A binder to this site on PurS, a subunit of archaeal phosphoribosylformylglycinamidine synthase, had to reconcile three kinds of chemistry: a helix bearing both charges and exposed hydrocarbon, a strand offering backbone hydrogen bonds, and a loop mixing arginine with aromatic and aliphatic side chains. The candidate was a nanobody. All structures and binding outcomes here came from computation, not experiment.

The target sequence: MAGLPRFRIDVFITNKPAIRDPEGESILEDLVILNGFESVKSIRTGKVLAMEIEAENVEIAKSKVIEMCDSLRLYNPVVSSCSVRVAGG

The starting nanobody, numbered sequentially rather than by an antibody scheme: QVQLQESGGGLVQAGGSLRLSCAASGRNFKVLLMGWYRQAPGKERELVATIFSSRNANYADSVRGRFTIARDNAKNTVYLQMNSLNPEDTAVYYCNANVFNFDEDRTYDYWGQGTQVTVSS

Predicted complex (target, then binder):
Amino acid sequence: MAGLPRFRIDVFITNKPAIRDPEGESILEDLVILNGFESVKSIRTGKVLAMEIEAENVEIAKSKVIEMCDSLRLYNPVVSSCSVRVAGG
Amino acid sequence: QVQLQESGGGLVQAGGSLRLSCAASGRNFKVLLMGWYRQAPGKERELVATIFSSRNANYADSVRGRFTIARDNAKNTVYLQMNSLNPEDTAVYYCNANVFNFDEDRTYDYWGQGTQVTVSS
């Protein structure tokens, strides 16, 4: 029997806009601006959870990923936001 | 879009109780975190309580032991049971939800319009 399709799903986790991002601030001020890239106005950092998951289709795969992030609290929704992207193969 | 509708506010005597509720409605979404904030006249909005879908709850120190947050995941509804109310609890109470939108594949924060709670002495 053939297995279920595999999907690559990336979960991007960044701090909400109102939450300070000291790492992003330092990169902007201490490296990017200091070295002449003054057109860059802001930098925010984050994490990516890059997953492979087996599911019947992409919509089921996304739903399972979101359910997992929620139930296992893979990120803190009080201070962070997330977005999901299906990565191409 | 997701909308939050609060209810249960009103006028109550000191020492009394009120139960607030807030329901999320919309399409193609999942509620991740729900909570309550409040804003008294002349003060900043402050966190009262939050609750995860796992039902783990967090409370501001000023309400711990008097308020209880609970949620019904099937109804996308959060409740705030407020006991031993005093006049300092008088405020507009706002429901907040962090919601994943399956059409846009990302989370959004939604806020209710607020419900007035007034505690008379």

The nanobody's CDR1 and CDR2 met the helix and loop, while CDR3 reached from the helix to the strand. Each design was made from, and compared with, the best so far, called the incumbent.

Mutating Lys30 to Leu and Ser54 to Gly likely made the nanobody a far looser binder than the incumbent. Lys30 in CDR1 had formed a salt bridge with the target's Asp70, whereas Ser54 in CDR2 had no stable partner. No reliable pose emerged, but the missing positive charge was a plausible cause.

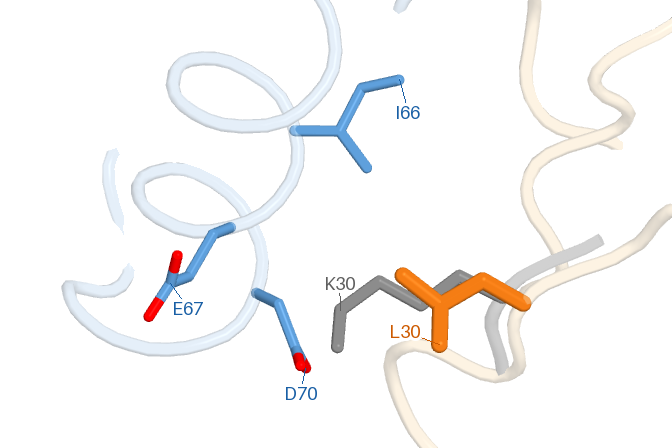
Lys30 to Leu near Ile66, Glu67 and Asp70, with the old side chain gray, the new one orange and target residues blue. Each close-up shows one of several predicted models, with close polar atoms joined by dashes; some don't hold up in repeat predictions, and the text doesn't count them.

The predicted outcome of Lys30 to Val, Leu32 to Asp and Asp109 to Glu was a large loss of engagement. Lys30 and Leu32 had both rested against the target's Asp70, and Asp109 in CDR3 had paired with its Lys16. The complex could not be modelled with confidence; removing a cation and adding an anion beside Asp70 may have turned attraction into repulsion.

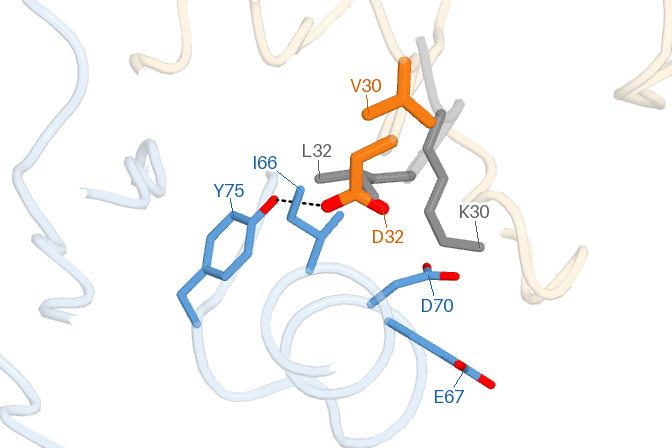
Leu32 to Asp and Lys30 to Val near the target's Ile66, Glu67 and Asp70.

Leu32 to Pro, Arg106 to Lys and Asp109 to Glu together likely disfavored complex formation. The original side chains had met the target's Asp70, Ser83 and Lys16, respectively. Both charges were conserved, so altered reach or proline's constraint on CDR1 might have been responsible, although the uncertain pose could not distinguish them.

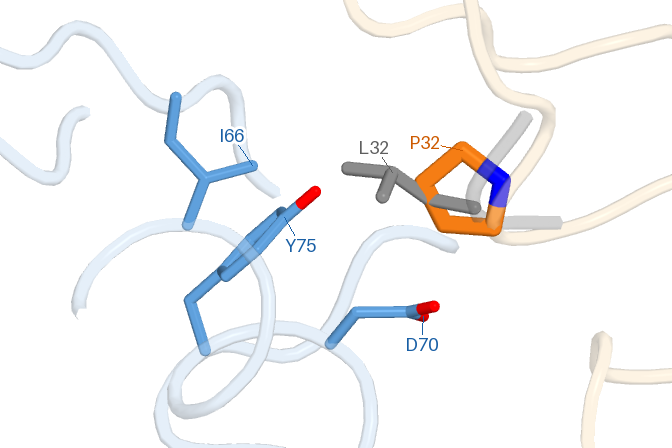
Leu32 to Pro near the target's Ile66, Asp70 and Tyr75.

The form carrying Asn56 to Gly, Asn101 to Asp and Asp105 to Thr was predicted to perform far worse than the incumbent. Asn56 had only grazed the target's Arg73, and Asn101 had no regular contact. Asp105, however, had combined a salt bridge to the target's Lys62 with a backbone hydrogen bond to Val84. Threonine could not supply that charge, which may explain why no credible pose was found.

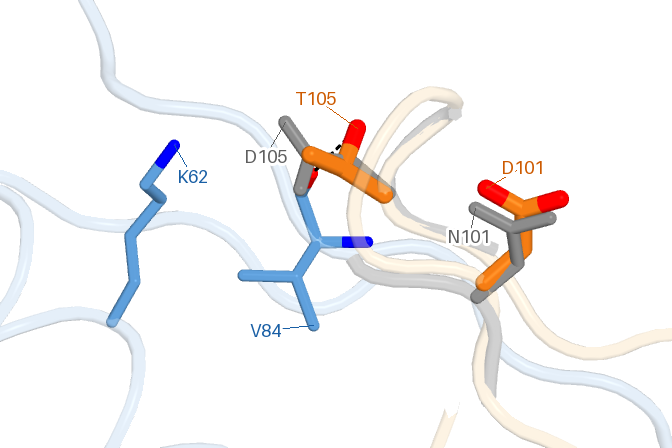
Asp105 to Thr and Asn101 to Asp, with the target's Lys62 and Val84.

With Ser53 to Thr and Thr107 to Tyr, the nanobody greatly underperformed the incumbent in predicted binding. Ser53 had hydrogen-bonded to the target's Asp70, while Thr107 had held the backbone of Cys82 through both its main chain and its hydroxyl. The new arrangement was unresolved. Threonine preserved a nearby hydroxyl at position 53, but tyrosine moved the one at 107 far outward, probably beyond useful range.

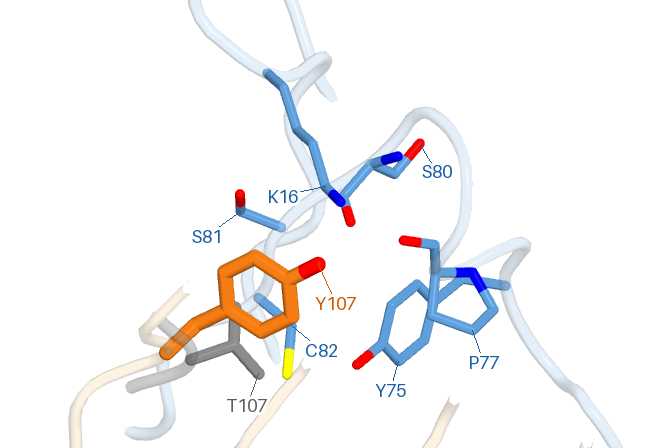
Thr107 to Tyr, laid onto the earlier pose, near the target's Tyr75, Ser81 and Cys82.

The variant with Asn56 to Gln and Thr107 to Val was predicted to bind far worse. Position 56 had been marginal, and valine nearly reproduces threonine's shape without its hydroxyl. Although the pose was unreliable and neither mutation was tested alone, this suggested that the side-chain hydrogen bond to the target's Cys82 mattered.

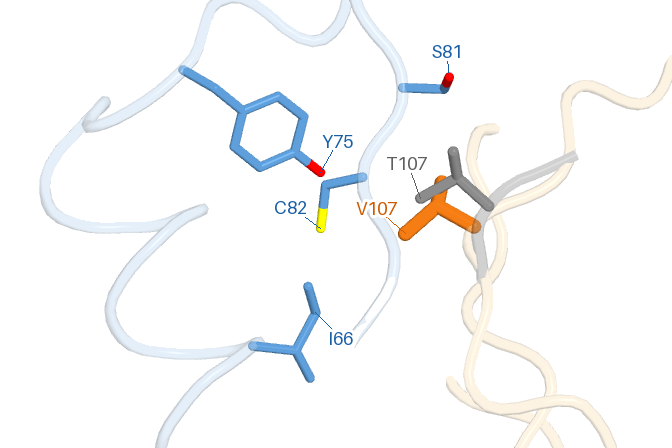
Thr107 to Val near the target's Ile66, Tyr75, Ser81 and Cys82.

Phe100 to Gln with Asp105 to His likely made a much looser binder. In CDR3, Phe100 had covered the target's Ile66, Cys82 and Val84, a nonpolar patch poorly suited to an amide. Histidine also gave up the negative charge facing Lys62. Either could account for the lack of a dependable pose.

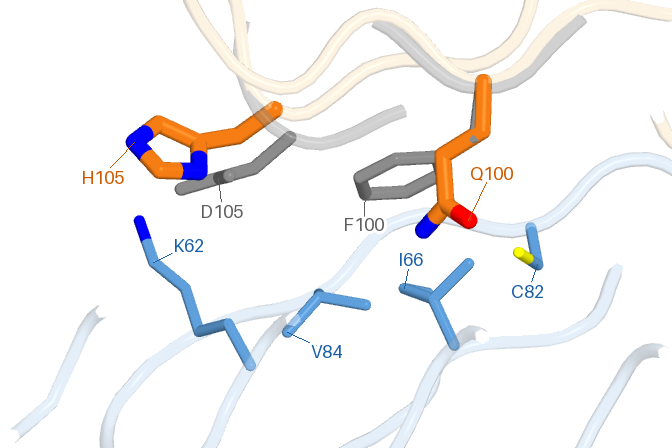
Asp105 to His and Phe100 to Gln, laid onto the earlier pose, near the target's Lys62, Ile66 and Val84.

For Phe52 to Asn, Ser54 to Gly and Asn101 to Ser, the computed outcome was an improvement, and this design became the incumbent. Phe52 in CDR2 had lain against the target's Arg73 and Pro77; Asn52 instead hydrogen-bonded to the backbone of Asp70. Gly54 brushed the target's Ser71, and Ser101 remained without a partner.

Neighboring contacts shifted too. The binder's Ser53 gained a backbone hydrogen bond to Asp70, Lys30 moved from Asp70 to Glu67, Leu32 reached Ile66, and Leu33 left Val78. Smaller residues may have let CDR2 settle against the helix, though no single mutation could be credited.

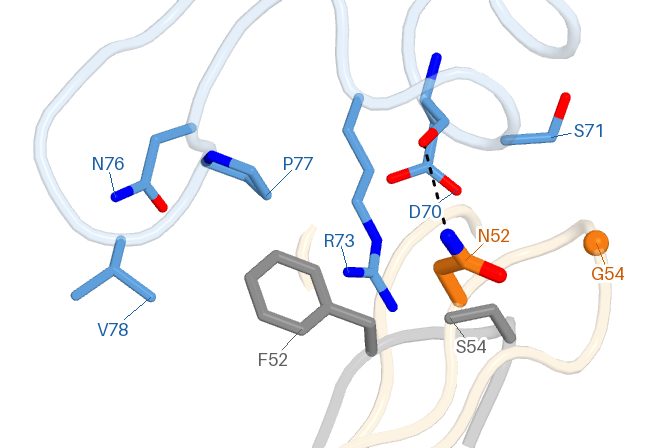
Phe52 to Asn and Ser54 to Gly near the target's Asp70, Ser71, Arg73 and Pro77.

Lys30 to Phe, Asn52 to Lys and Thr107 to Tyr were expected to disfavor complex formation strongly. They replaced the side chains that formed a salt bridge with the target's Glu67 and hydrogen bonds with the backbones of Asp70 and Cys82. With three polar anchors changed and no trustworthy pose, the loss could not be apportioned.

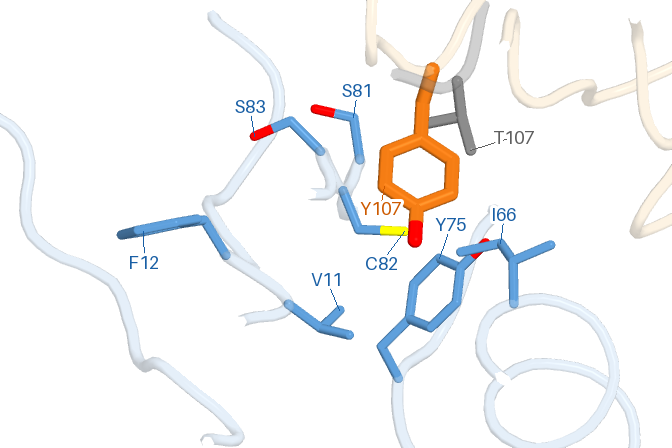
Thr107 to Tyr, laid onto the earlier pose, near the target's Ile66, Tyr75 and Cys82.

The form with Asn52 to Ser and Asp105 to Ala performed far below the incumbent in the prediction. Serine may have been too short to copy asparagine's bond to the target's Asp70 backbone, and alanine could not pair with Lys62. Again, a design lacking the acid at position 105 could not be placed confidently.

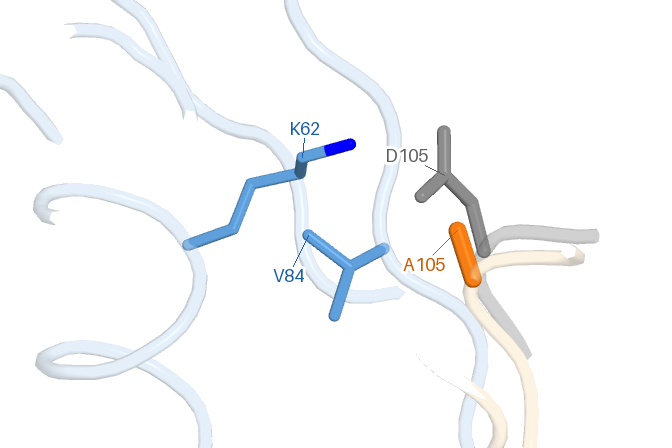
Asp105 to Ala beside the target's Lys62 and Val84.

Carrying Phe100 to Ile and Phe102 to Tyr, the nanobody fell far short of the incumbent's modelled binding. Phe100 had contacted the target's Ile66 and Val84, and Phe102 its Ser63. Isoleucine kept the nonpolar character but not the flat ring, while tyrosine added a hydroxyl needing a partner. Shape may therefore have mattered, although the model gave no firm geometry.

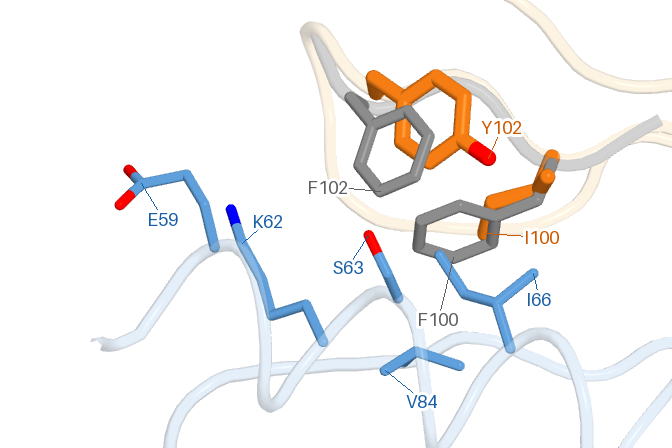
Phe100 to Ile and Phe102 to Tyr near the target's Ser63, Ile66 and Val84.

The variant combining Asn52 to Leu, Ser53 to Thr and Phe102 to Tyr was predicted to bind much worse. Leucine approximates asparagine's size but cannot make its side-chain hydrogen bond to the target's Asp70. The other mutations altered partners of Asp70 and Ser63, the latter in a way shared with the preceding design. An indeterminate pose left the cause open.

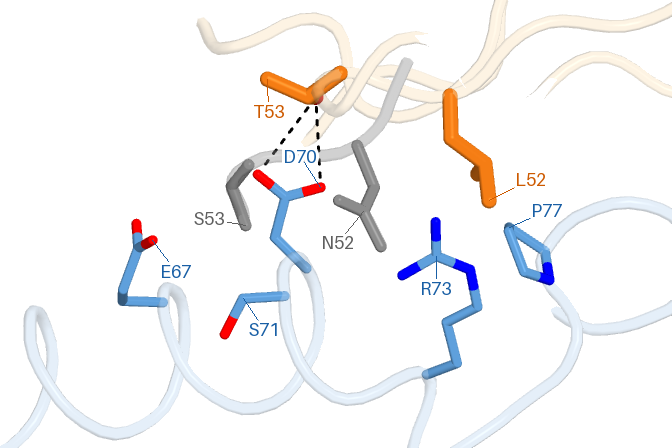
Asn52 to Leu and Ser53 to Thr near the target's Asp70, Ser71 and Arg73.

Ser53 to Arg and Asn56 to Gly likely loosened binding. Arg53 retained the backbone hydrogen bond to the target's Asp70 but lost the one made by serine's hydroxyl, and formed no salt bridge in exchange. Gly56 still skimmed Arg73 but no longer Ser71, and the binder's Lys30 lost its packing against Glu67. Opposite charge apparently did not substitute for a well-placed short donor.

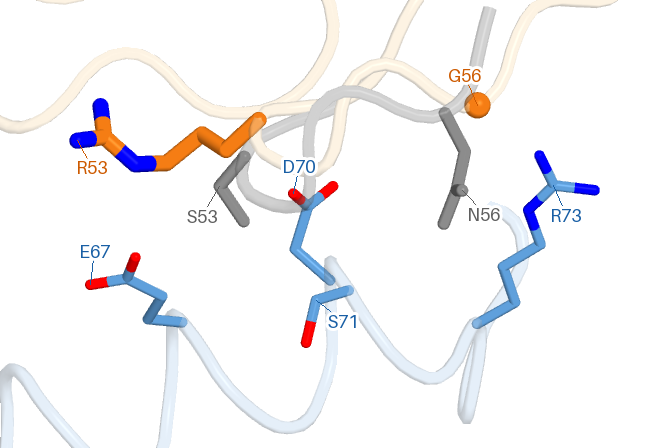
Ser53 to Arg and Asn56 to Gly near the target's Glu67, Asp70, Ser71 and Arg73.

The predicted result of Asn98 to His, Phe100 to Leu and Asp109 to Tyr was a large loss. Asn98 had hydrogen-bonded to the target's Tyr75 and touched Pro77, Phe100 had covered Ile66 and Val84, and Asp109 had paired with Lys16. No convincing pose remained, perhaps because CDR3 had surrendered an amide, a phenyl ring and a charge at once.

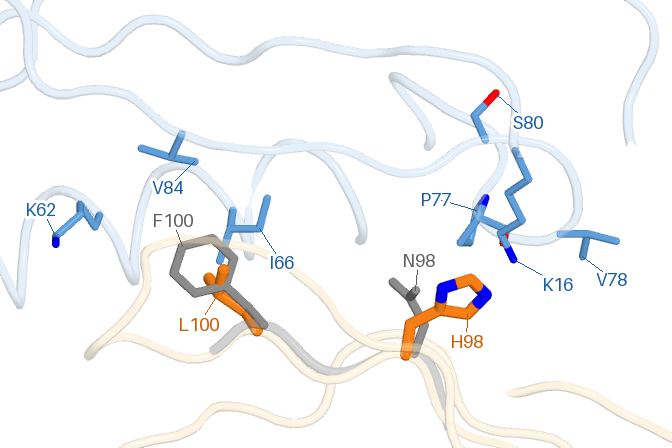
Asn98 to His and Phe100 to Leu, laid onto the earlier pose, near the target's Ile66, Pro77 and Val84.

Asn28 to Gly and Leu33 to Asn, both in CDR1, likely favored complex formation, and the design became the incumbent. Position 28 had no lasting contact before or after, and Asn33 touched the target's Pro77 as leucine had. The one new interaction lay in CDR2, where Asn56 hydrogen-bonded to the backbone of the target's Ser71. Contacts at the mutated positions did not explain the gain.

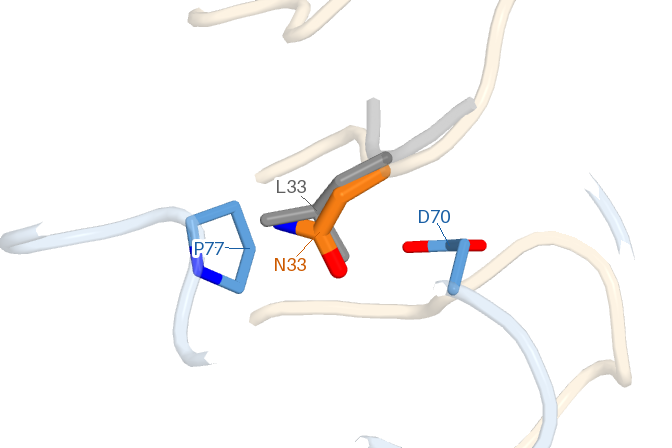
Leu33 to Asn near the target's Asp70 and Pro77.

The form with Asn33 to Leu, Asn52 to Tyr and Gly54 to Ser was computed to perform worse than the incumbent. Leu33 kept the contact with the target's Pro77. Tyr52 lay against Arg73 and Pro77, as phenylalanine once had, forfeiting the bond to Asp70's backbone, and Ser54 no longer reached Ser71. Also lost were the binder's Leu32 contact with Ile66, Ser53's backbone bond to Asp70 and Asn56's bond to Ser71. This near reversal of earlier gains supported the idea that a compact CDR2 fitted the helix better.

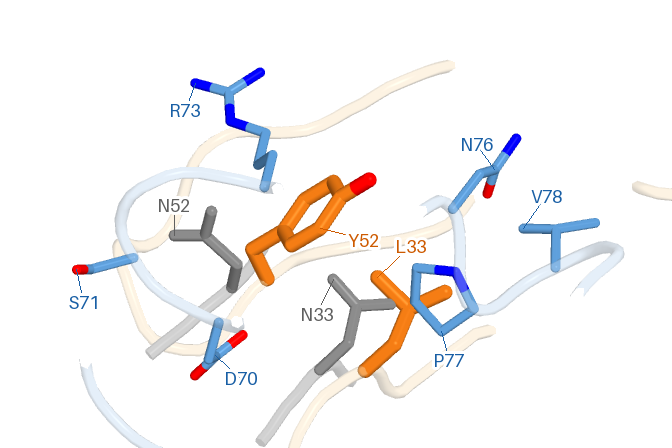
Asn52 to Tyr and Asn33 to Leu near the target's Asp70, Arg73 and Pro77.

With Ser53 to Thr and Asn58 to Asp, the nanobody outperformed the incumbent in predicted binding, and both mutations were kept. Thr53 preserved both of serine's hydrogen bonds to the target's Asp70, while Asp58 converted a hydrogen bond with Arg73 into a salt bridge. The added charge was a plausible source of the gain, though it was not isolated. Threonine's acceptance here suggested that its earlier failures arose from the accompanying mutations.

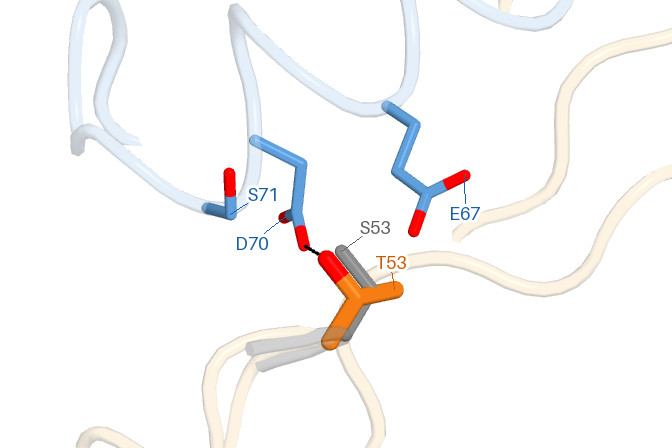
Ser53 to Thr near the target's Glu67, Asp70 and Ser71.

This last design was the best overall, predicted to bind far better than the start, with moderate confidence in its interface. It carried Gly28, Asn33, Asn52, Thr53, Gly54, Asp58 and Ser101.

Its sequence: QVQLQESGGGLVQAGGSLRLSCAASGRGFKVLNMGWYRQAPGKERELVATINTGRNADYADSVRGRFTIARDNAKNTVYLQMNSLNPEDTAVYYCNANVFSFDEDRTYDYWGQGTQVTVSS

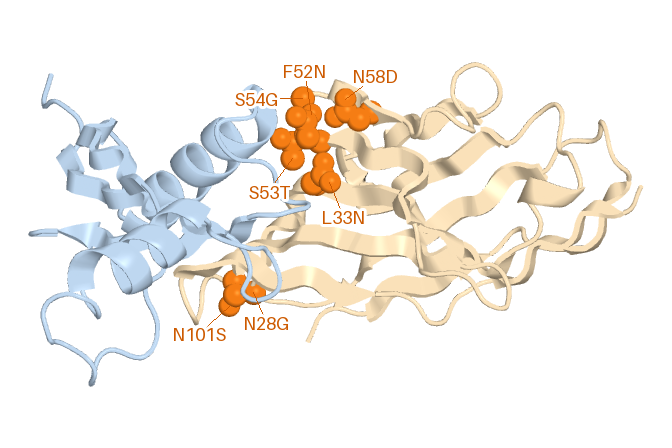
The final complex, with the target pale blue, the binder pale orange and side chains differing from the start as orange spheres.

The predictions favored a binder that answered the target's charges individually: Lys30 for Glu67, Asp58 for Arg73, Asp105 for Lys62 and Asp109 for Lys16. Around the target's Asp70 and Ser71, they favored compact CDR2 residues, with Asn52, serine or threonine at 53 and Asn56 supplying hydrogen bonds beside Gly54. The binder's Phe100 and Leu32 covered Ile66, Phe102 met Ser63, and Asn98 bonded to Tyr75. Along the strand, CDR3 paired its backbone with Cys82 and Val84, reinforced by the hydroxyl of Thr107.

Designs fared worse in the models when they removed these charges or that hydroxyl, replaced either CDR3 phenylalanine, put aspartate or proline at 32, or brought bulky side chains to 52 or 53. Because mutations always came in groups, these were preferences inferred from combinations.